The binder covers a patch of the bacterial damage-inducible protein DinB where helices, loops and a little strand meet, exposing aromatic rings among positively charged side chains.

Target sequence: MLSKDYRYFILEFPLKGENMKTIFHAFAKYNQSVNLSILELTEPLSEEQIMMKTKAFFPSIFETMFHNLLSDLFWLTRFKGVFPESKALAGSEVISLDLRGLKKEYEPEYKKLFQHRRQADETISQLIGEIDENQLNSAVKYKNFKGDEVEGLLWKILLQWFNHQTHHRGQISVLLDMIDVKNDYSSMMNRI

The starting binder is a 63-residue minibinder: MAKVSKETYRKVKEYVKEYMEEEDPKEAVQLIIEKLKEEGLTEIDEDELEEFVLNAMDKYIMI

Predicted complex (target, then binder):
Amino acid sequence: MLSKDYRYFILEFPLKGENMKTIFHAFAKYNQSVNLSILELTEPLSEEQIMMKTKAFFPSIFETMFHNLLSDLFWLTRFKGVFPESKALAGSEVISLDLRGLKKEYEPEYKKLFQHRRQADETISQLIGEIDENQLNSAVKYKNFKGDEVEGLLWKILLQWFNHQTHHRGQISVLLDMIDVKNDYSSMMNRI
Amino acid sequence: MAKVSKETYRKVKEYVKEYMEEEDPKEAVQLIIEKLKEEGLTEIDEDELEEFVLNAMDKYIMI
């Protein structure tokens, strides 16, 4: 007689702590860890290397790193309205940056980009640590550039946000290859 | 939502990248539309073009 209740012992181990909060904590940890590795690879590079242009839409290491940071700062600003009680956002220096003309601020001193990257990742990690499971399963509202309120599930927004980071880190890997800088940061398992 | 040519789509992305970093979003929309008109890249009416540009600006954060 085949039993419908047959189960494997391995699958009966408790899976407590494997909720969405645990998954996004892992994403935040990976994000910060890889960005630190990229900073270690880019800190010793010359300005010529950082600014070398290709035919890509974001044509240099600088441009790609800047876009990734700018995107994060736009999202953190939106999250300030979503999480008005957030200690992570209230304590963050990067959330106060004037985004208008920020790229021109970095051009004469591009290592400020690296400093702000570190600060943004700390803010992101702290913010993710403040979000609970009920919030992840809730809809949030924010304004698009038309001024319209849009609504989305928080976990979907966060998933897309971390995926966007990984997308551009893949582009940075190729750009580093083009200047003969060895890089190997695709693996998550050793970083989470 | 109106379809645009491949050339217009690429130009909108380039101008969004350029103006989002430097301008107030509302002003950026107007400047982008002016540039597209100057280049003759106006396959759709101005209201539809504005909507297309605004949607591209929202997507910029994600590209």
């Amino acid at each position: 007689m085949l039993s419908k209740d047959y189960r494997y012992f391995i699958l009966e181990f408790p899976l407590k702590g494997e909720n969405m909060k645990t998954i996004f904590h892992a994403f935040a940890k990976y994000n910060q860890s890889v960005n630190l590795s990229i900073l270690e690879l880019t800190e010793p590079l010359s300005e010529e290397q950082i600014m070398m242009k290709t035919k890509a839409f974001f044509p240099s290491i600088f441009e790609t790193m800047f876009h990734n940071l700018l995107s994060d700062l736009f999202w953190l600003t939106r999250f300030k309205g979503v999480f008005p009680e957030s200690k992570a956002l209230a304590g963050s220096e990067v959330i106060s940056l004037d985004l208008r003309g920020l790229k021109k601020e970095y051009e004469p001193e591009y290592k400020k980009l690296f400093q702000h990257r570190r600060q943004a990742d700390e803010t992101i990690s702290q913010l993710i640590g403040e979000i609970d499971e009920n919030q992840l399963n809730s809809a949030v509202k924010y304004k698009n550039f038309k001024g319209d309120e849009v609504e989305g599930l928080l976990w979907k927004i966060l998933l897309q946000w971390f995926n966007h980071q990984t997308h551009h880190r893949g582009q940075i890997s190729v750009l580093l290859d083009m200047i003969d800088v060895k890089n190997d940061y695709s693996s998550m398992m050793n970083r989470i | 939502m109106a379809k645009v040519s491949k050339e217009t789509y690429r130009k909108v992305k380039e101008y969004v990248k350029e103006y989002m970093e430097e301008e107030d979003p509302k002003e950026a929309v107007q400047l982008i539309i002016e540039k597209l008109k100057e280049e003759g890249l106006t396959e759709i009416d101005e209201d539809e073009l504005e909507e297309f540009v605004l949607n591209a600006m929202d997507k910029y954060i994600m590209i």

Every structure and binding verdict here is a prediction from a modelled interface, not a measurement. Each design is made from the reference, the best design so far, and compared with it. Replacements are always in the binder.

Lys13, in the first helix, rests on target Phe57, while loop residue Glu22 grazes target Arg100 and Gly101. Should we expect Lys13 to Phe with Glu22 to Gln to boost binding?

Prediction: No, expect little change. Phe13 keeps the Phe57 contact and Gln22 only brushes Arg100. Neither finds a new partner, and the reference stays.

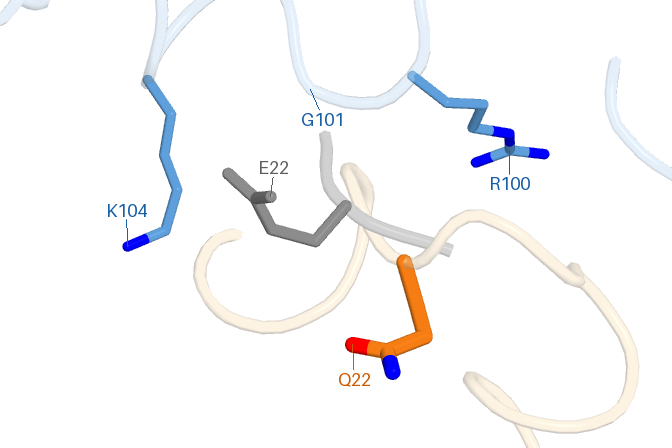
Glu22 to Gln near target Arg100, Gly101 and Lys104, with the old side chain gray, the new one orange and target residues blue. Each close-up shows one of several predicted models, with close polar atoms joined by dashes; the text follows the consensus of the predictions, so the two can differ.

Glu14, in the first helix, touches target Phe57. Asp58, in the third, forms a salt bridge with target Arg78, lies against Asn144 and Phe145, and hydrogen-bonds to the Phe145 backbone. With Glu14 to Tyr and Asp58 to Met, does the binder hold on as well?

Prediction: No, it holds on far less well, and its placement becomes uncertain. Losing the salt bridge is a plausible cause, though either replacement could contribute.

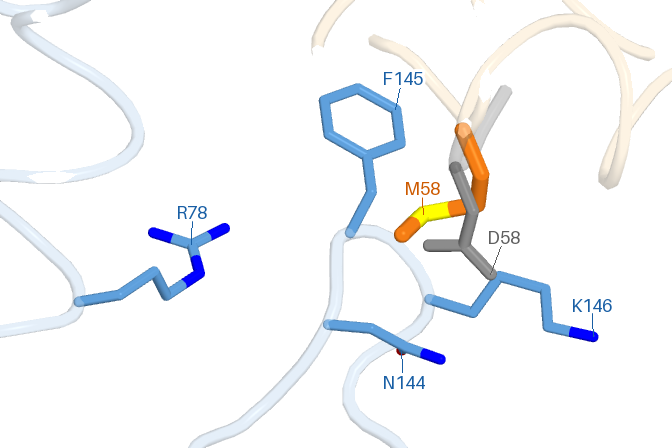
Asp58 to Met beside target Arg78, Asn144, Phe145 and Lys146.

Starting from those same contacts, which way does binding move with Glu14 to Trp and Asp58 to Tyr?

Prediction: Sharply downward, with no reliable bound arrangement. Both acids give way to bulky rings, so lost charge and crowding are both possible explanations.

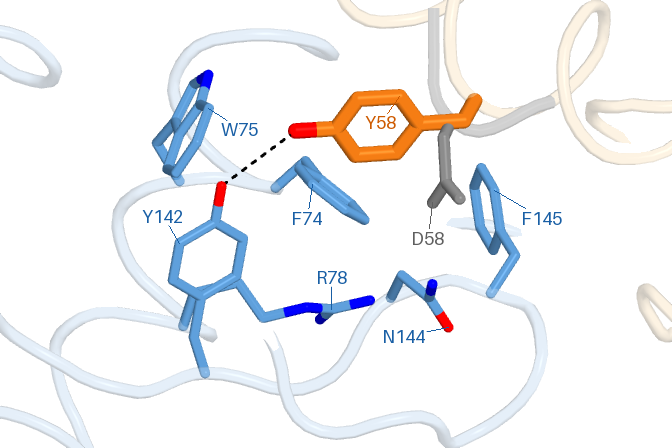
Asp58 to Tyr among target Phe74, Trp75, Arg78, Tyr142, Asn144 and Phe145.

Glu51, in the third helix, has no lasting contact with the target. Would Glu51 to Phe beat the reference?

Prediction: Probably not; it would fall short. The binder no longer settles into a clear position, which the old contacts do not explain.

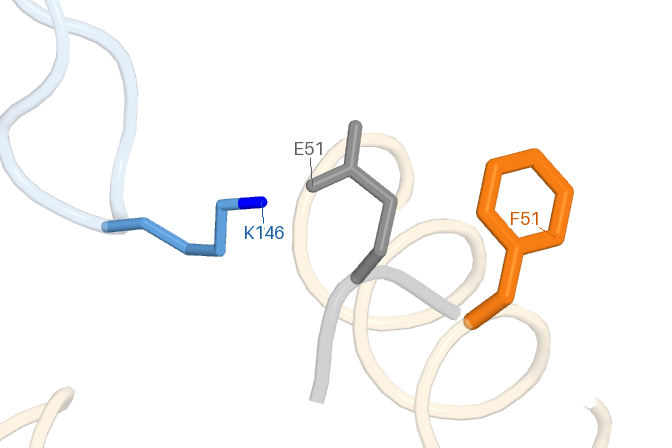
Glu51 to Phe near target Lys146.

Is Asp58 to Phe alone, at the partner of target Arg78 and the Phe145 backbone, better, worse or equivalent?

Prediction: A much worse binder, with no dependable placement. Changing this residue is enough by itself, suggesting that the site needs a small, negatively charged side chain despite the aromatic rings nearby.

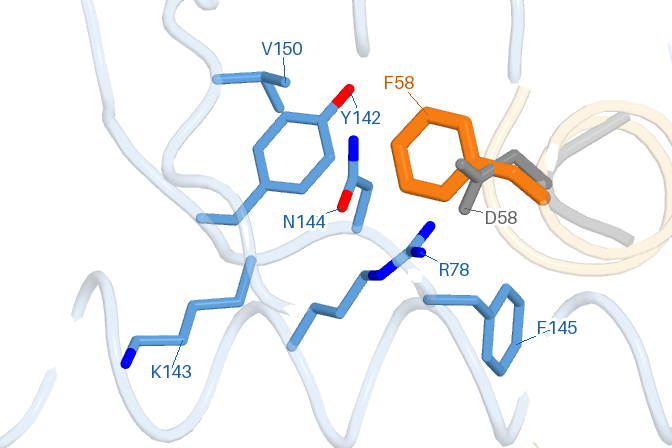
Asp58 to Phe, overlaid on the earlier pose, with target Arg78, Tyr142, Asn144 and Phe145.

Met20, in the first helix, lies against target Phe74 and Phe145. After Met20 to Val, with the salt-bridging Asp58 changed to Gln, does the binder attach better?

Prediction: No, it attaches less well, and where it sits is unclear. Glutamine can hydrogen-bond but has no charge to offer Arg78. The shorter valine may share responsibility.

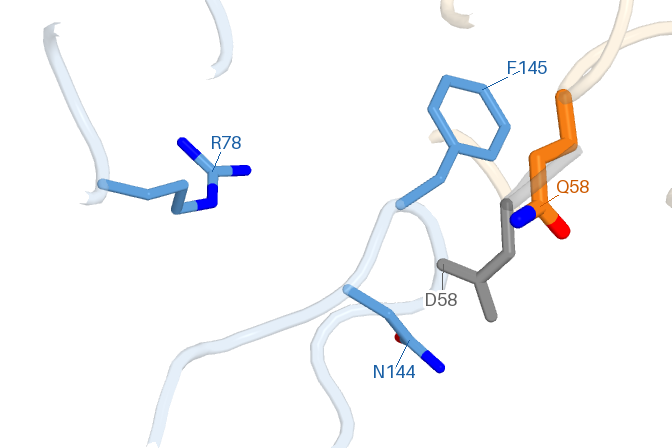
Asp58 to Gln beside target Arg78, Asn144 and Phe145.

Loop residue Glu21 touches target Phe66 and forms a salt bridge with Lys103, while binder Glu51 has no steady partner. Should Glu21 to Thr with Glu51 to Gln boost binding?

Prediction: Yes, a boost is likely, and this design becomes the reference. Thr21 rests on target Leu70 and makes a backbone-to-backbone hydrogen bond with Gly101. Gln51 stays unengaged, and binder Met62 leaves target Gln160. A compact threonine may seat the loop better, though the two replacements are not separated.

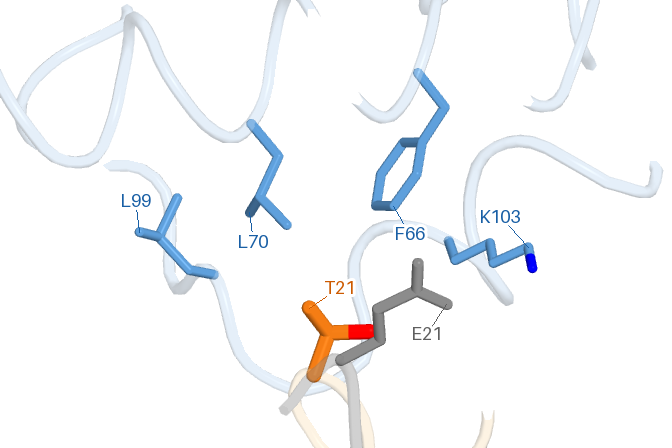
Glu21 to Thr among target Phe66, Leu70, Leu99 and Lys103.

Lys17, in the first helix, lies across target Phe57 and Phe58 and hydrogen-bonds to the Phe57 backbone. Does Lys17 to Met keep as good a hold?

Prediction: No, the hold is far weaker and the placement unreliable. Methionine mimics the greasy stem of lysine but lacks its amino group, so that polar tip probably matters.

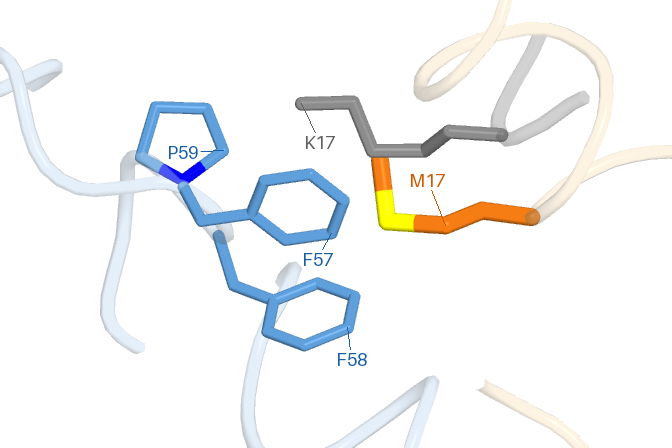
Lys17 to Met beside target Phe57, Phe58 and Pro59.

Leu54, in the third helix, leans on target Lys146. In which direction does Leu54 to Glu move binding?

Prediction: Neither, and the reference stands. Glu54 still touches Lys146, but without a salt bridge. Binder Met62 regains target Gln160, while binder Asn55 and Asp58 lose hydrogen bonds to target Lys146 and Phe145, respectively. These shifts may cancel.

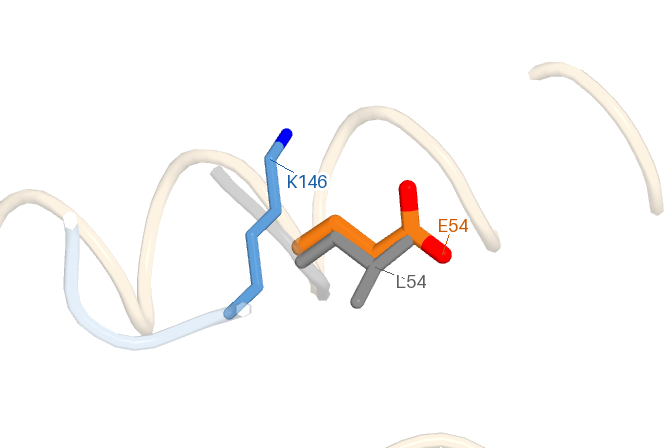
Leu54 to Glu beside target Lys146.

Thr21 touches target Leu70 and pairs its backbone with Gly101. If built, would Thr21 to Gln outdo the reference?

Prediction: Probably not; it would be weaker. Gln21 hydrogen-bonds to the backbone of target Gly101 and Leu102 and touches Lys103, and the binder's loop gains bonds to Arg100. Yet both Gln21 and binder Ile61 are now off target Leu70. As with the original glutamate, a longer side chain seems to miss useful hydrophobic packing.

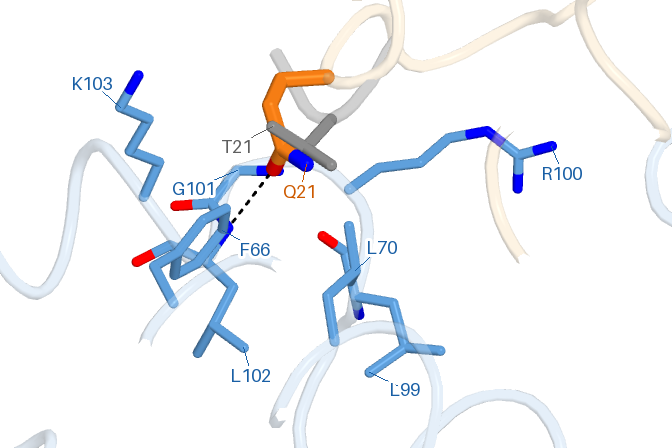
Thr21 to Gln with target Phe66, Leu70 and the stretch from Leu99 to Lys103.

Pro25, in the second helix, sits against target Phe145. How does Pro25 to Met rate?

Prediction: A far worse binder that finds no convincing position. Proline's rigid ring may both shape the helix and fit the aromatic face, roles a flexible methionine would fill poorly.

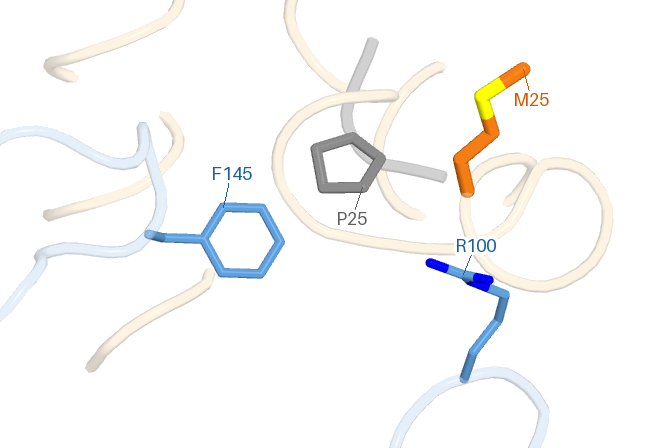
Pro25 to Met, overlaid on the earlier pose, near target Arg100 and Phe145.

Tyr60, in the third helix, contacts target Phe58 and His67. The terminal Ile63 touches target Phe57 and hydrogen-bonds through its backbone to His168. Do Tyr60 to Asp and Ile63 to Phe improve attachment?

Prediction: No, attachment is much poorer, with no trustworthy pose. Aspartate puts a charge where rings met, and phenylalanine may crowd the chain's end. Their effects cannot be told apart.

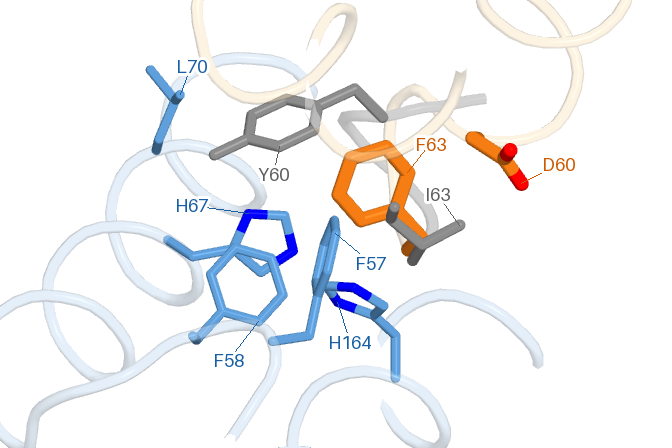
Tyr60 to Asp and Ile63 to Phe among target Phe57, Phe58, His67, Leu70 and His164.

In the current reference, Met20 rests on target Phe145. Should we expect a boost from Met20 to Ile?

Prediction: Yes, a boost is likely, and this becomes the reference. Ile20 also rests on Phe145. A stiffer side chain might fit more snugly, but the contacts reveal no clear cause.

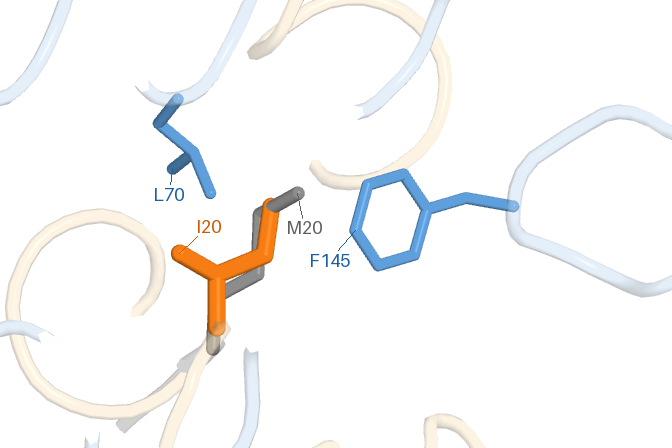
Met20 to Ile near target Leu70 and Phe145.

Lys13 touches target Phe57, and Leu54 touches target Lys146. With Lys13 to Met and Leu54 to Tyr, does the binder hold on as well as before?

Prediction: Yes, and even better, so both replacements carry forward. Met13 stays on Phe57, while Tyr54 reaches Phe145 as well as Lys146. Binder Asp24 gains a salt bridge to target Arg100 and binder Gln51 a hydrogen bond to Lys146, although binder Ile63 leaves Phe57. The broad tyrosine ring plausibly helps, but it is not tested alone.

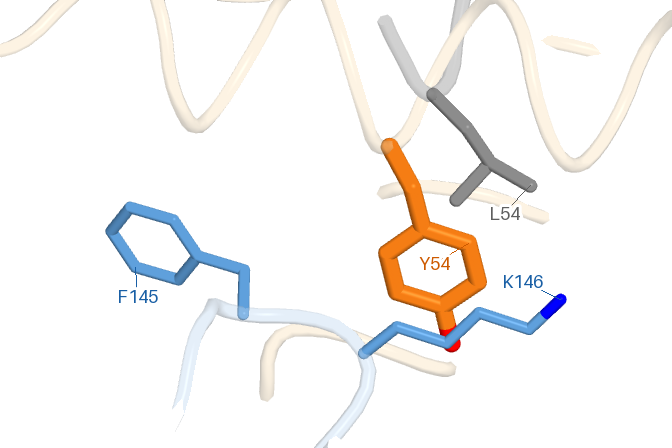
Leu54 to Tyr beside target Phe145 and Lys146.

Lys17 still engages target Phe57 and Phe58, and Gln51 now hydrogen-bonds to target Lys146. Which way do Lys17 to Ala and Gln51 to Met take binding?

Prediction: Downward. Neither new residue keeps a steady contact. Binder Tyr60 also loses target Phe57, while binder Asp58 gains contact with Phe145. Each replacement removes a hydrogen bond, so both may contribute.

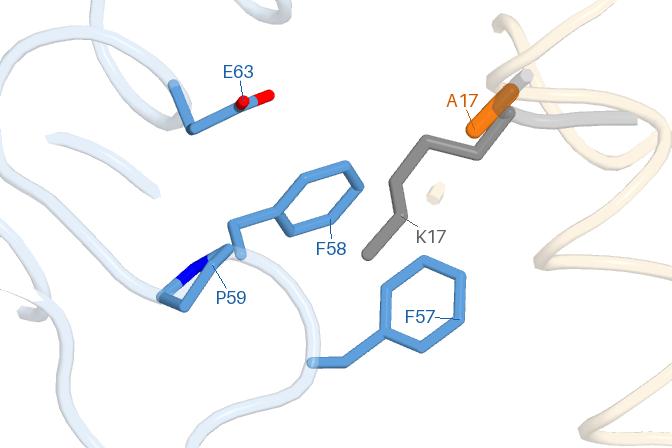
Lys17 to Ala near target Phe57, Phe58, Pro59 and Glu63.

Glu14 touches target Phe57, and loop residue Asp24 pairs with target Arg100. Would Glu14 to Asp with Asp24 to Glu beat the reference?

Prediction: Probably not; they would be even, so the reference stays. Asp14 only skims Phe57, while Glu24 keeps the salt bridge and also lies along Arg100. Either acid appears able to reach this flexible arginine.

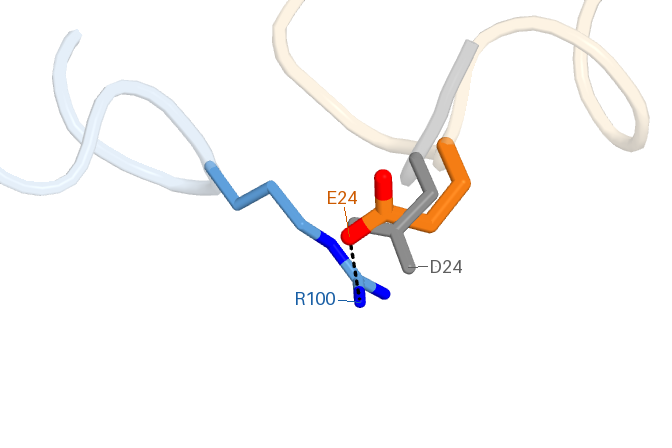
Asp24 to Glu beside target Arg100.

Ile20 now lies against target Phe74 and Phe145, and loop residue Glu23 grazes target Arg100. Is Ile20 to Met with Glu23 to Gln better, worse or equivalent?

Prediction: About equivalent, and neither is kept. Met20 touches Phe145 but not Phe74, Gln23 brushes Arg100, and binder Asp24 loses its salt bridge. Isoleucine's earlier advantage may therefore depend on its surroundings, or be masked by the second replacement.

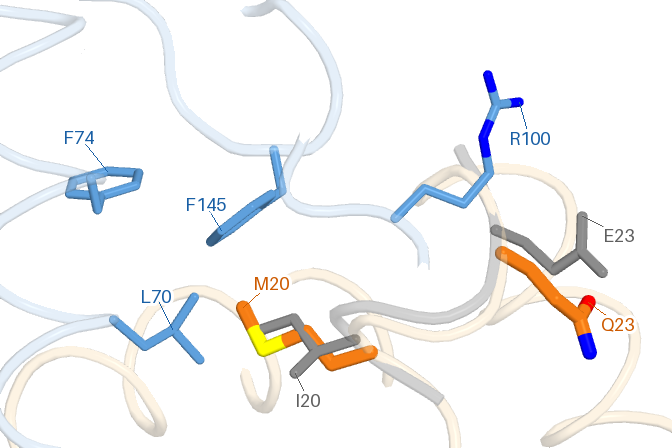
Ile20 to Met and Glu23 to Gln with target Leu70, Phe74, Arg100 and Phe145.

The best design overall carries Lys13 to Met, Met20 to Ile, Glu21 to Thr, Glu51 to Gln and Leu54 to Tyr. Its interface is modelled with confidence, and it is predicted to bind far better than the starting binder.

Final sequence: MAKVSKETYRKVMEYVKEYITEEDPKEAVQLIIEKLKEEGLTEIDEDELEQFVYNAMDKYIMI

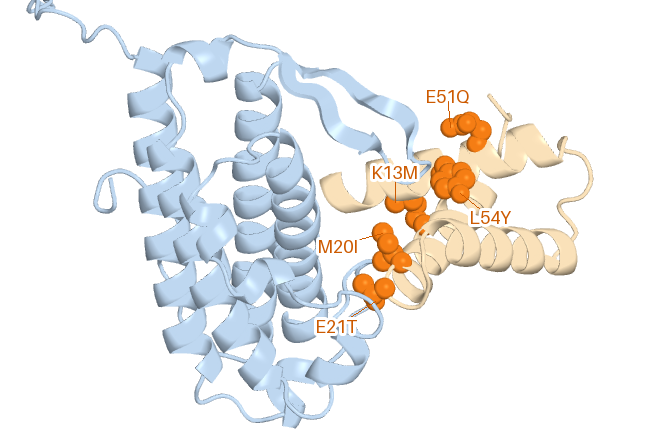
The final complex, with the target pale blue, the binder pale orange and side chains that differ from the start as orange spheres.

For this target, the predictions favor hydrophobic cover for its exposed rings, held in place by polar anchors. Binder Ile20, Pro25, Tyr54, Met57 and Ile61 surround target Phe145, while Met13 and Tyr60 meet target Phe57. The clearest anchors are binder Asp58, a short acid facing target Arg78, and binder Lys17, which reaches the target's Phe57 backbone. A compact Thr21 suits target Leu70, and a polar Gln51 can bond to target Lys146. Binder positions 13 and 22 to 24 appear more forgiving.

The predictions argue against removing the charge at binder position 17 or 58, giving up Pro25, lengthening residue 21, placing phenylalanine at 51, or combining an acid at 60 with a ring at 63.